Antibody variants against a helix-turn-helix domain protein

Target, a helix-turn-helix domain protein: MSKVKHKIHYSKLKLARIRAGISQQELSDRSGVPVKSIGNLEQLRRDINRCRVDIVFRLAQALDCSMEDLLDLEKVSYKKG

Starting antibody Fv, numbered sequentially along each chain: VH: QVQLQESGPGLVKPSETLSLTCTVSGFPVLYYNWHWVRQAPGKGLEWLGVILGNGYTTYNTPFTSRLTISVDTSKNQFSLKLSSVTAADTAVYYCARSYFRGFDHWGQGTLVTVSS VL: EIVLTQSPDFQSVTPKEKVTITCRASQSVDNDLHWYQQKPDQSPKLLIKHASTLVSGIPSRFSGSGSGTDFTLTINSLEAEDAATYYCQQKLSLPVTFGQGTKLEIK

A model of the two together, with the target as the first chain:
């Protein structure tokens, strides 16, 4: 992104999946994560930062990337903790 | 130090099955993607297939009928079986880990010669 | 399947010269193009990931550029130890493919 637009982001998960050239169903098959869950994460109906760590890990493994590549780390910097 | 090490017979007879094991130290095999790549003498690199730590596999098209890759998480190993070998399967066989699509860790390679 | 074609196949080079090796993909791989160095009797070593990112520990005389279908590996001042075969690789789309290799020799 040339300018940070925190309000308008594609899901990092979706971008990683499309870049890998696979469908949501293929990602589901590779990761063992239900396709409905993948859909909800990609449509930002669920916050991937609040997923169980093992779910994020399985998606990252299937996409051959790090978990950090899928998390919305820009929000983590100033979270209330 | 994190290492990948291929092991298995260096000589295999034609029509038999080539069997290799990659032993991984420093990284649990469950958490990464593991590949077999081979190189015939004097030739380039040829990707054979990948296994994820959960057992999901994808094979290069020419090998789909002859190749089996498996993982044993309790031994922290993954393995290759290539059936019905011919002299064309003579090569150095490498195991490798991918991270974000690049192969950042490689075994040292093991030469397998197919000869009667 | 994405075919990677390297150029040249072979190059004899003098130390201190700039060396350029190209890799052309049969269809766009965006920036998902990686470069490896393989010395005789050794396994490949990752040099450049994602077209242009230098791997930690690799000398700065190595650089990569390009996107889409046309990529370049550059060695800005060749050293004798850089004599090796160089490969490009993509994994954007399975199957994983490699270029045919470019062998560099000193002289």

All structures were computed rather than measured, as was every judgement that a mutation strengthened, weakened or preserved binding.

(1) In the case of heavy Arg101→Gly, predicted binding was essentially unaffected. The arginine had hydrogen-bonded to target Asp64 through its backbone, whereas glycine only grazed that residue. The long side chain therefore appeared to contribute little in this setting. The starting design remained the running best.

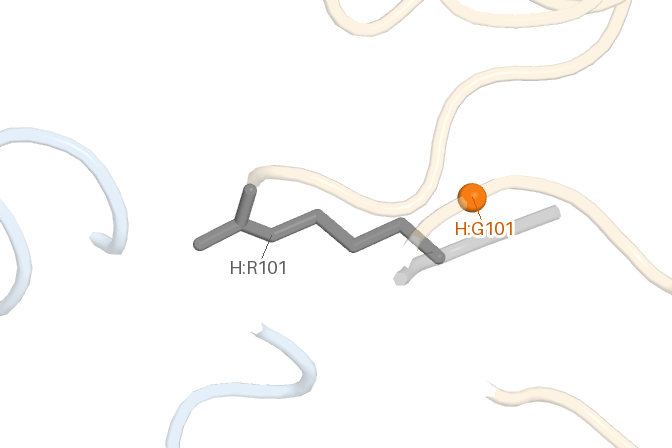
Heavy Arg101→Gly is shown with the old binder laid onto the new pose, the old side chain gray and the new orange; target residues, blue in close-ups, are too distant to be drawn here. The close-ups each come from a single predicted structure, whose polar contacts are dashed; the text follows the consensus of the predictions, so the two can differ.

(2) Heavy Tyr56→Met + heavy Arg101→Trp was a predicted loss for binding. The tyrosine had rested against target Asp29 and Arg30, and the arginine backbone had bonded to target Asp64. The variant could not be placed reliably on the target, and the loss could not be assigned to either mutation alone.

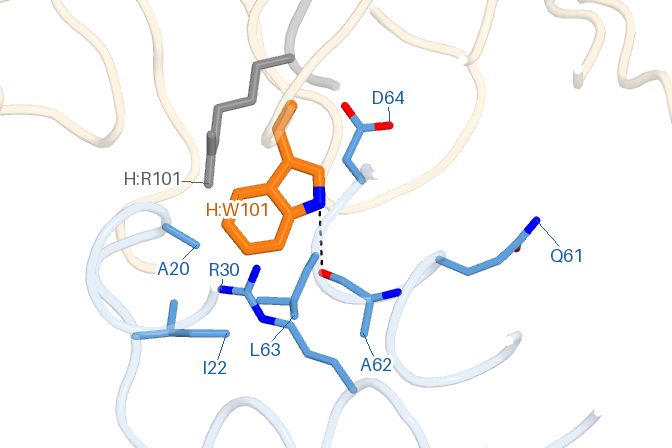
Heavy Arg101→Trp is shown with target residues including Arg30, Ala62, Leu63 and Asp64.

(3) With heavy Tyr31→Gln, the modelled association with the target seemed to deteriorate. Tyrosine had packed against target Phe57, and no dependable arrangement emerged for glutamine. A flexible, polar amide was probably a poor substitute for an aromatic ring beside this hydrophobic side chain.

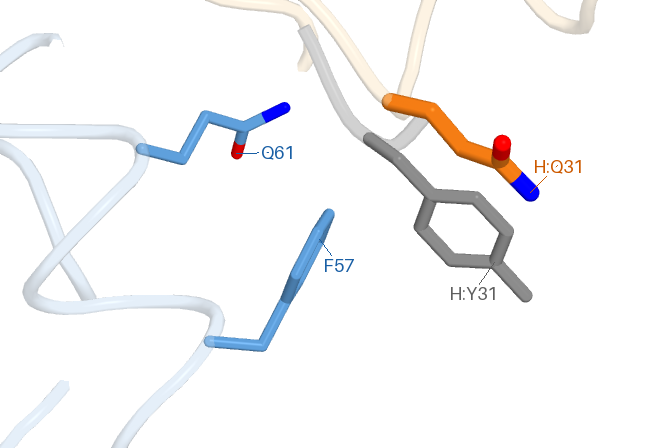
Heavy Tyr31→Gln is shown beside target Phe57 and Gln61.

(4) Relative to the running best, light Ser93→Arg made the predicted interaction stronger. This CDR-L3 serine had made no consistent contact. Arginine hydrogen-bonded to the backbone of target Ile18 and Arg19 and lay along target Arg19, Ala20 and Gly21. Its length presumably brought hydrogen-bond donors to carbonyls that serine could not reach. The mutation was carried forward.

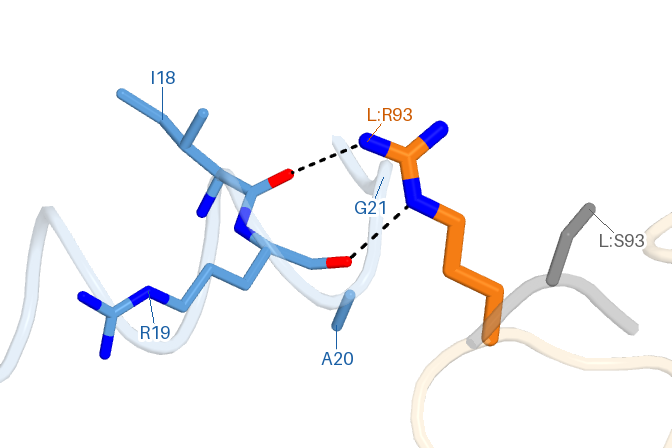
Light Ser93→Arg is shown with target Ile18, Arg19, Ala20 and Gly21.

(5) What heavy Gly53→Ala produced was weaker computed binding. Both residues, in CDR-H2, made only marginal contact with target Gln61, so the contacts did not explain the result. The loop may have needed a backbone conformation more accessible to glycine.

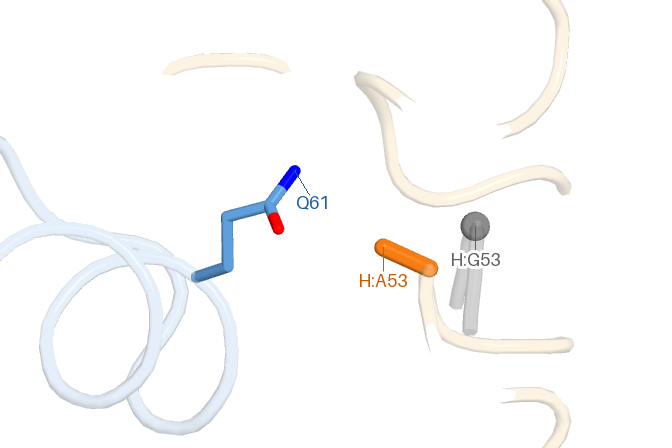
Heavy Gly53→Ala is shown near target Gln61.

(6) As for heavy Tyr56→Asn, predicted binding suffered severely. In the running best, this CDR-H2 tyrosine hydrogen-bonded to target Glu26 while packing against target Asp29 and Arg30. The variant yielded no trustworthy model of the complex. Although asparagine can form hydrogen bonds, it probably lacked the reach and broad ring surface needed to serve both roles.

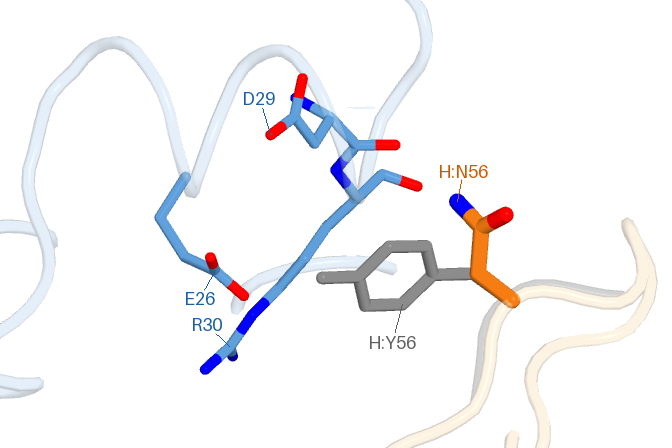
Heavy Tyr56→Asn is shown with target Glu26, Asp29 and Arg30, the variant laid onto the earlier design's pose.

(7) Heavy Ser98→Lys was a large loss for predicted binding. This CDR-H3 serine had hydrogen-bonded to target Asp64, and with lysine the binding geometry became uncertain. A positive charge might seem well suited to an aspartate, but a site that accommodated a small hydroxyl may have had no room for so long a side chain.

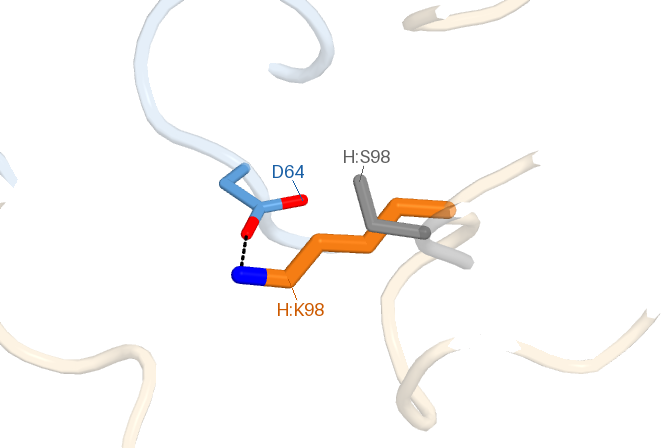
Heavy Ser98→Lys is shown beside target Asp64.

(8) With heavy Asn54→Leu + light Asp30→Gln, the computed association seemed to deteriorate sharply. The asparagine had hydrogen-bonded to the backbone of target Arg30, and the aspartate had formed a salt bridge with target Arg19. The variant could not be positioned with confidence. Leucine's side chain cannot hydrogen-bond and glutamine carries no charge, so either mutation, or both, could have been responsible.

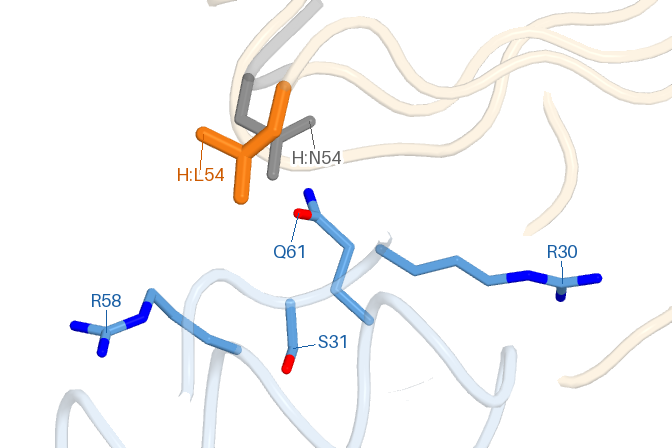
Heavy Asn54→Leu is shown with target Arg30, Ser31, Arg58 and Gln61.

(9) Compared with the running best, light Arg93→His made the modelled interaction weaker. Histidine merely brushed target Arg19, Ala20 and Gly21, against which arginine had packed, and the hydrogen bonds to the backbone of target Ile18 and Arg19 disappeared. The shorter, stiffer side chain apparently could not follow this stretch of the target.

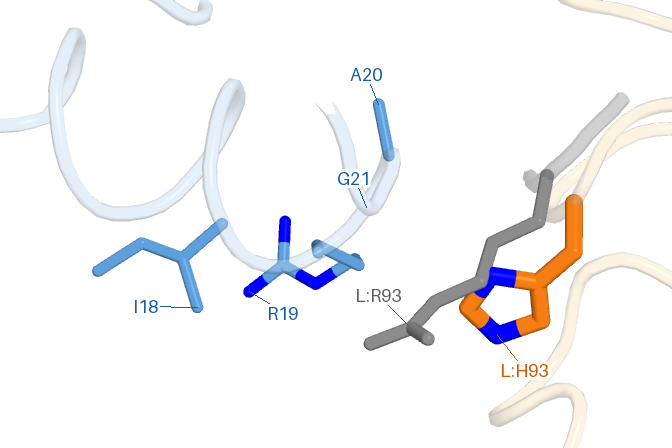
Light Arg93→His is shown with target Ile18 through Gly21.

(10) What heavy Phe100→Thr produced was tighter predicted binding. In the running best, this CDR-H3 phenylalanine packed against target Cys65 and Ser66 but lacked the backbone bonding to target Asp64 seen in the starting design. Threonine kept the Cys65 contact and bonded to Asp64 through its backbone, while heavy Leu52 gained packing against target Gln61. Removing the ring may have let the loop settle more favorably. This variant became the running best.

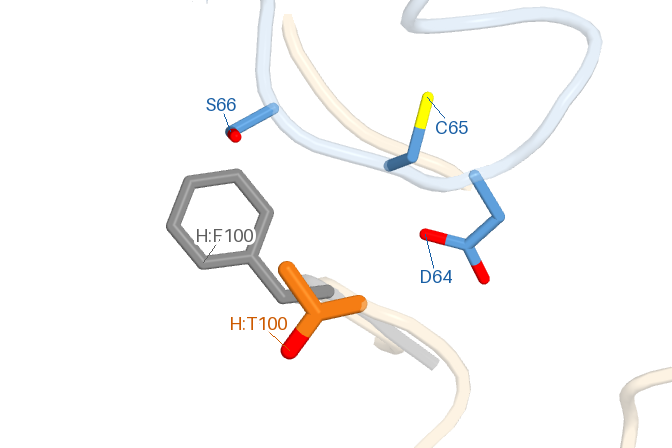
Heavy Phe100→Thr is shown with target Asp64, Cys65 and Ser66.

(11) In the case of light Arg93→Gly, computed binding suffered. Arginine had bonded to the backbone of target Arg19 and packed against target Ala20, whereas glycine scarcely reached Ala20. Light Asn31 gained a hydrogen bond to target Arg19, but heavy Leu52 lost its packing against target Gln61. The result again suggested that light position 93 needed a long hydrogen-bond donor.

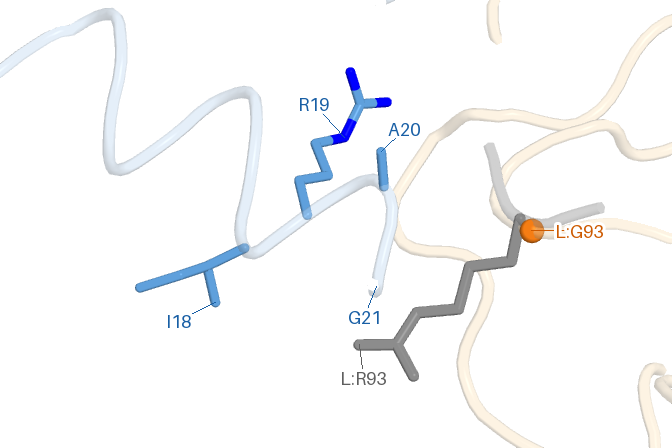
Light Arg93→Gly is shown with target Ile18 through Gly21.

(12) Heavy Leu52→His was a loss for modelled binding. The CDR-H2 leucine had nestled against target Arg30, Gln61 and Ala62, of which histidine retained only Arg30. Heavy Tyr32 gained packing against target Phe57 and Gln61, and heavy Asn54 a bond to the backbone of target Asp29, but heavy Leu30 and Tyr32 lost their backbone hydrogen bonds to target Gln61. The polar ring probably fitted less well and shifted the neighboring CDR-H1.

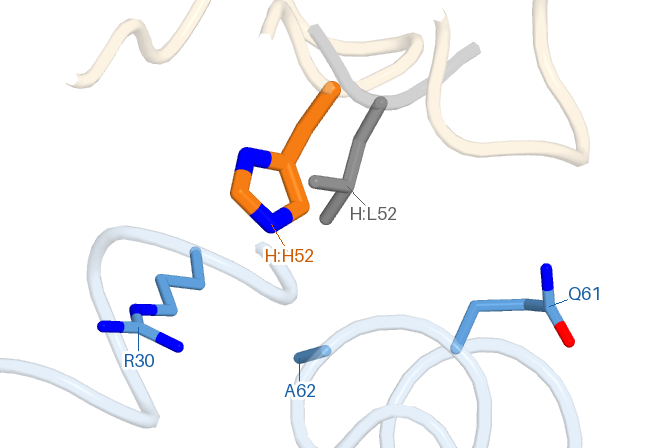
Heavy Leu52→His is shown with target Arg30, Gln61 and Ala62.

(13) With heavy Leu30→Asn + light Arg93→Met, the predicted association seemed to deteriorate. Heavy position 30 kept its backbone hydrogen bond to target Gln61. Methionine preserved the packing against target Ala20 but not the bond to the backbone of target Arg19, a residue against which light Asp30 now packed. The missing bond was a plausible cause, consistent with the other variants at light position 93, although neither mutation was tested alone.

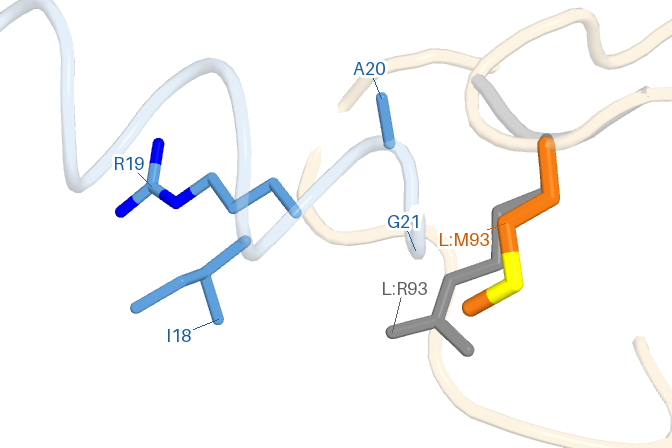
Light Arg93→Met is shown with target Ile18 through Gly21.

(14) Relative to the running best, heavy Thr100→Arg + light Lys91→Leu made the computed interaction stronger. Arginine retained the backbone bond to target Asp64 and the packing against target Cys65, and added a salt bridge with target Asp69. In CDR-L3, leucine replaced lysine's salt bridge to target Asp64 with packing, while heavy Leu52 ceased to pack against target Gln61. The new ion pair and leucine contact may together have outweighed these losses, but their contributions were not separated. Both mutations were carried forward.

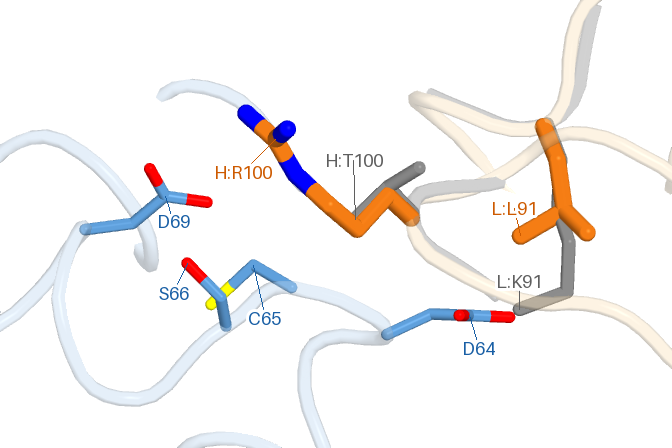
Heavy Thr100→Arg + light Lys91→Leu is shown with target Asp64, Cys65, Ser66 and Asp69.

(15) What heavy Tyr56→Asn + heavy Arg101→Tyr produced was far weaker predicted binding. Heavy Tyr56 had engaged target Glu26, Asp29 and Arg30. Heavy Arg101, despite lying near the like charge of target Arg19, had bonded to the backbone of target Leu63 and both bonded to and packed against target Asp64. No reliable complex was obtained for the variant. Because heavy Tyr56→Asn alone had been very damaging, it may have sufficed here, leaving the effect of the second mutation unknown.

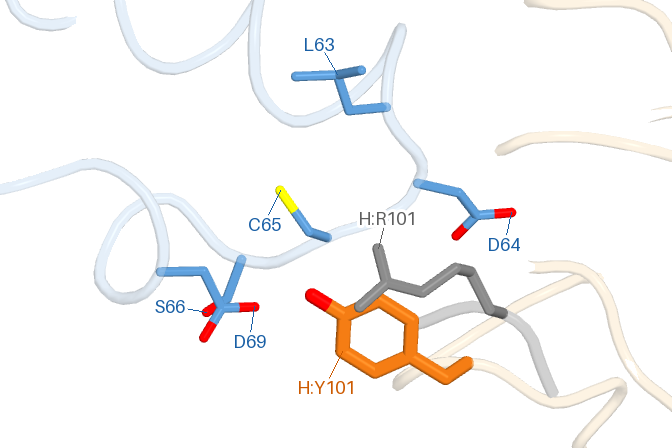
Heavy Arg101→Tyr is shown with target Leu63 through Ser66 and Asp69, the variant laid onto the earlier design's pose.

(16) As for heavy Tyr99→Glu + light Leu94→Tyr, modelled binding was about the same. Heavy Tyr99 had only skirted target Asp64 and Ser66, and glutamate remained marginal to Asp64. Light Tyr94 packed against target Arg30, which leucine had hardly touched. Both positions may have been peripheral, or their effects may have cancelled. Neither mutation was retained.

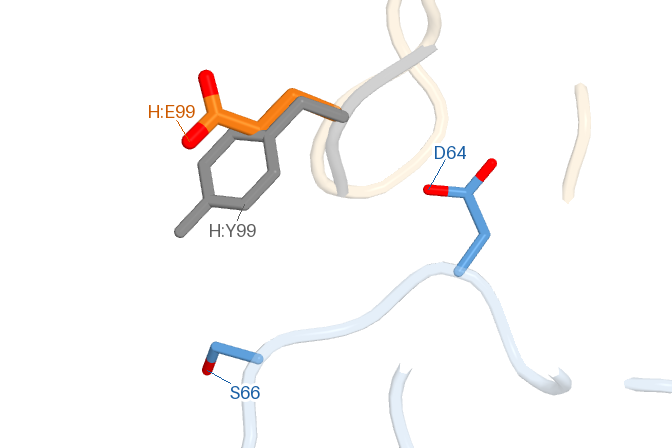
Heavy Tyr99→Glu is shown with target Asp64 and Ser66.

(17) Light Val29→Trp was predicted to be binding-neutral. This CDR-L1 valine had made only glancing contact with target Arg19, and tryptophan found no steady partner, probably because its bulk lay outside the interface. Heavy Tyr56 lost its hydrogen bond to target Glu26 without evident cost. The running best was unchanged.

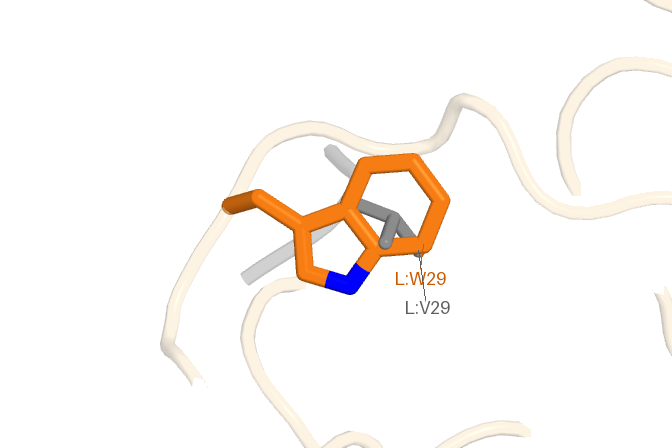
Light Val29→Trp is shown, with no target residue near enough to be drawn.

The best design overall was variant 14, which differed from the start by heavy Phe100→Arg + light Lys91→Leu + light Ser93→Arg. Its interface was modelled with confidence, and it was predicted to bind far better than the starting design.

Final sequence: VH: QVQLQESGPGLVKPSETLSLTCTVSGFPVLYYNWHWVRQAPGKGLEWLGVILGNGYTTYNTPFTSRLTISVDTSKNQFSLKLSSVTAADTAVYYCARSYRRGFDHWGQGTLVTVSS VL: EIVLTQSPDFQSVTPKEKVTITCRASQSVDNDLHWYQQKPDQSPKLLIKHASTLVSGIPSRFSGSGSGTDFTLTINSLEAEDAATYYCQQLLRLPVTFGQGTKLEIK

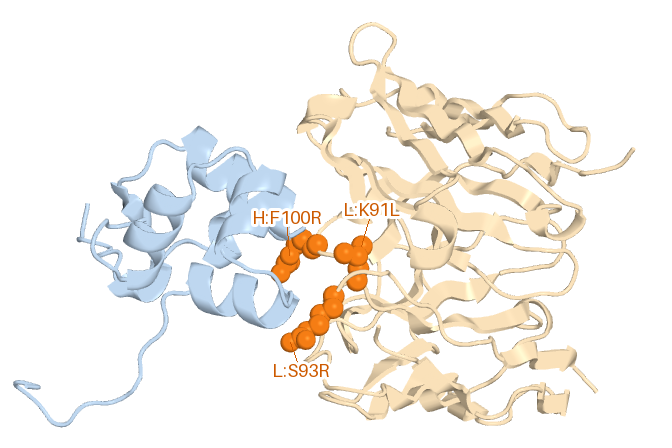
The whole final complex is shown with the target pale blue, the binder pale orange and the side chains that differ from the start as orange spheres.

The predictions favored a binder that engaged three parts of the target. Around target Asp64, they favored a small hydrogen-bonding serine at heavy 98 and backbone hydrogen bonds from CDR-H3, with arginine at heavy 100 reaching target Asp69 in combination with leucine at light 91. Around target Arg19, they favored a long donor at light 93, where arginine bonded to the target backbone and outperformed serine, histidine and glycine. Light Asp30 and Asp32 supplied complementary charge there, and light Leu92 supplied packing. Across target Asp29, Arg30, Phe57, Gln61 and Ala62, they favored aromatic rings at heavy 31 and 56, an aliphatic leucine at heavy 52 and glycine at heavy 53, with heavy Asn54 bonded to the backbone of target Arg30 and the CDR-H1 backbone to target Gln61.

The changes to avoid, by the same predictions, were replacing either of those tyrosines with an amide, putting a polar ring at heavy 52, enlarging heavy 53 and shortening light 93. Lysine at heavy 98 was also strongly disfavored, which suggested that an opposite charge helped only where the side chain could fit.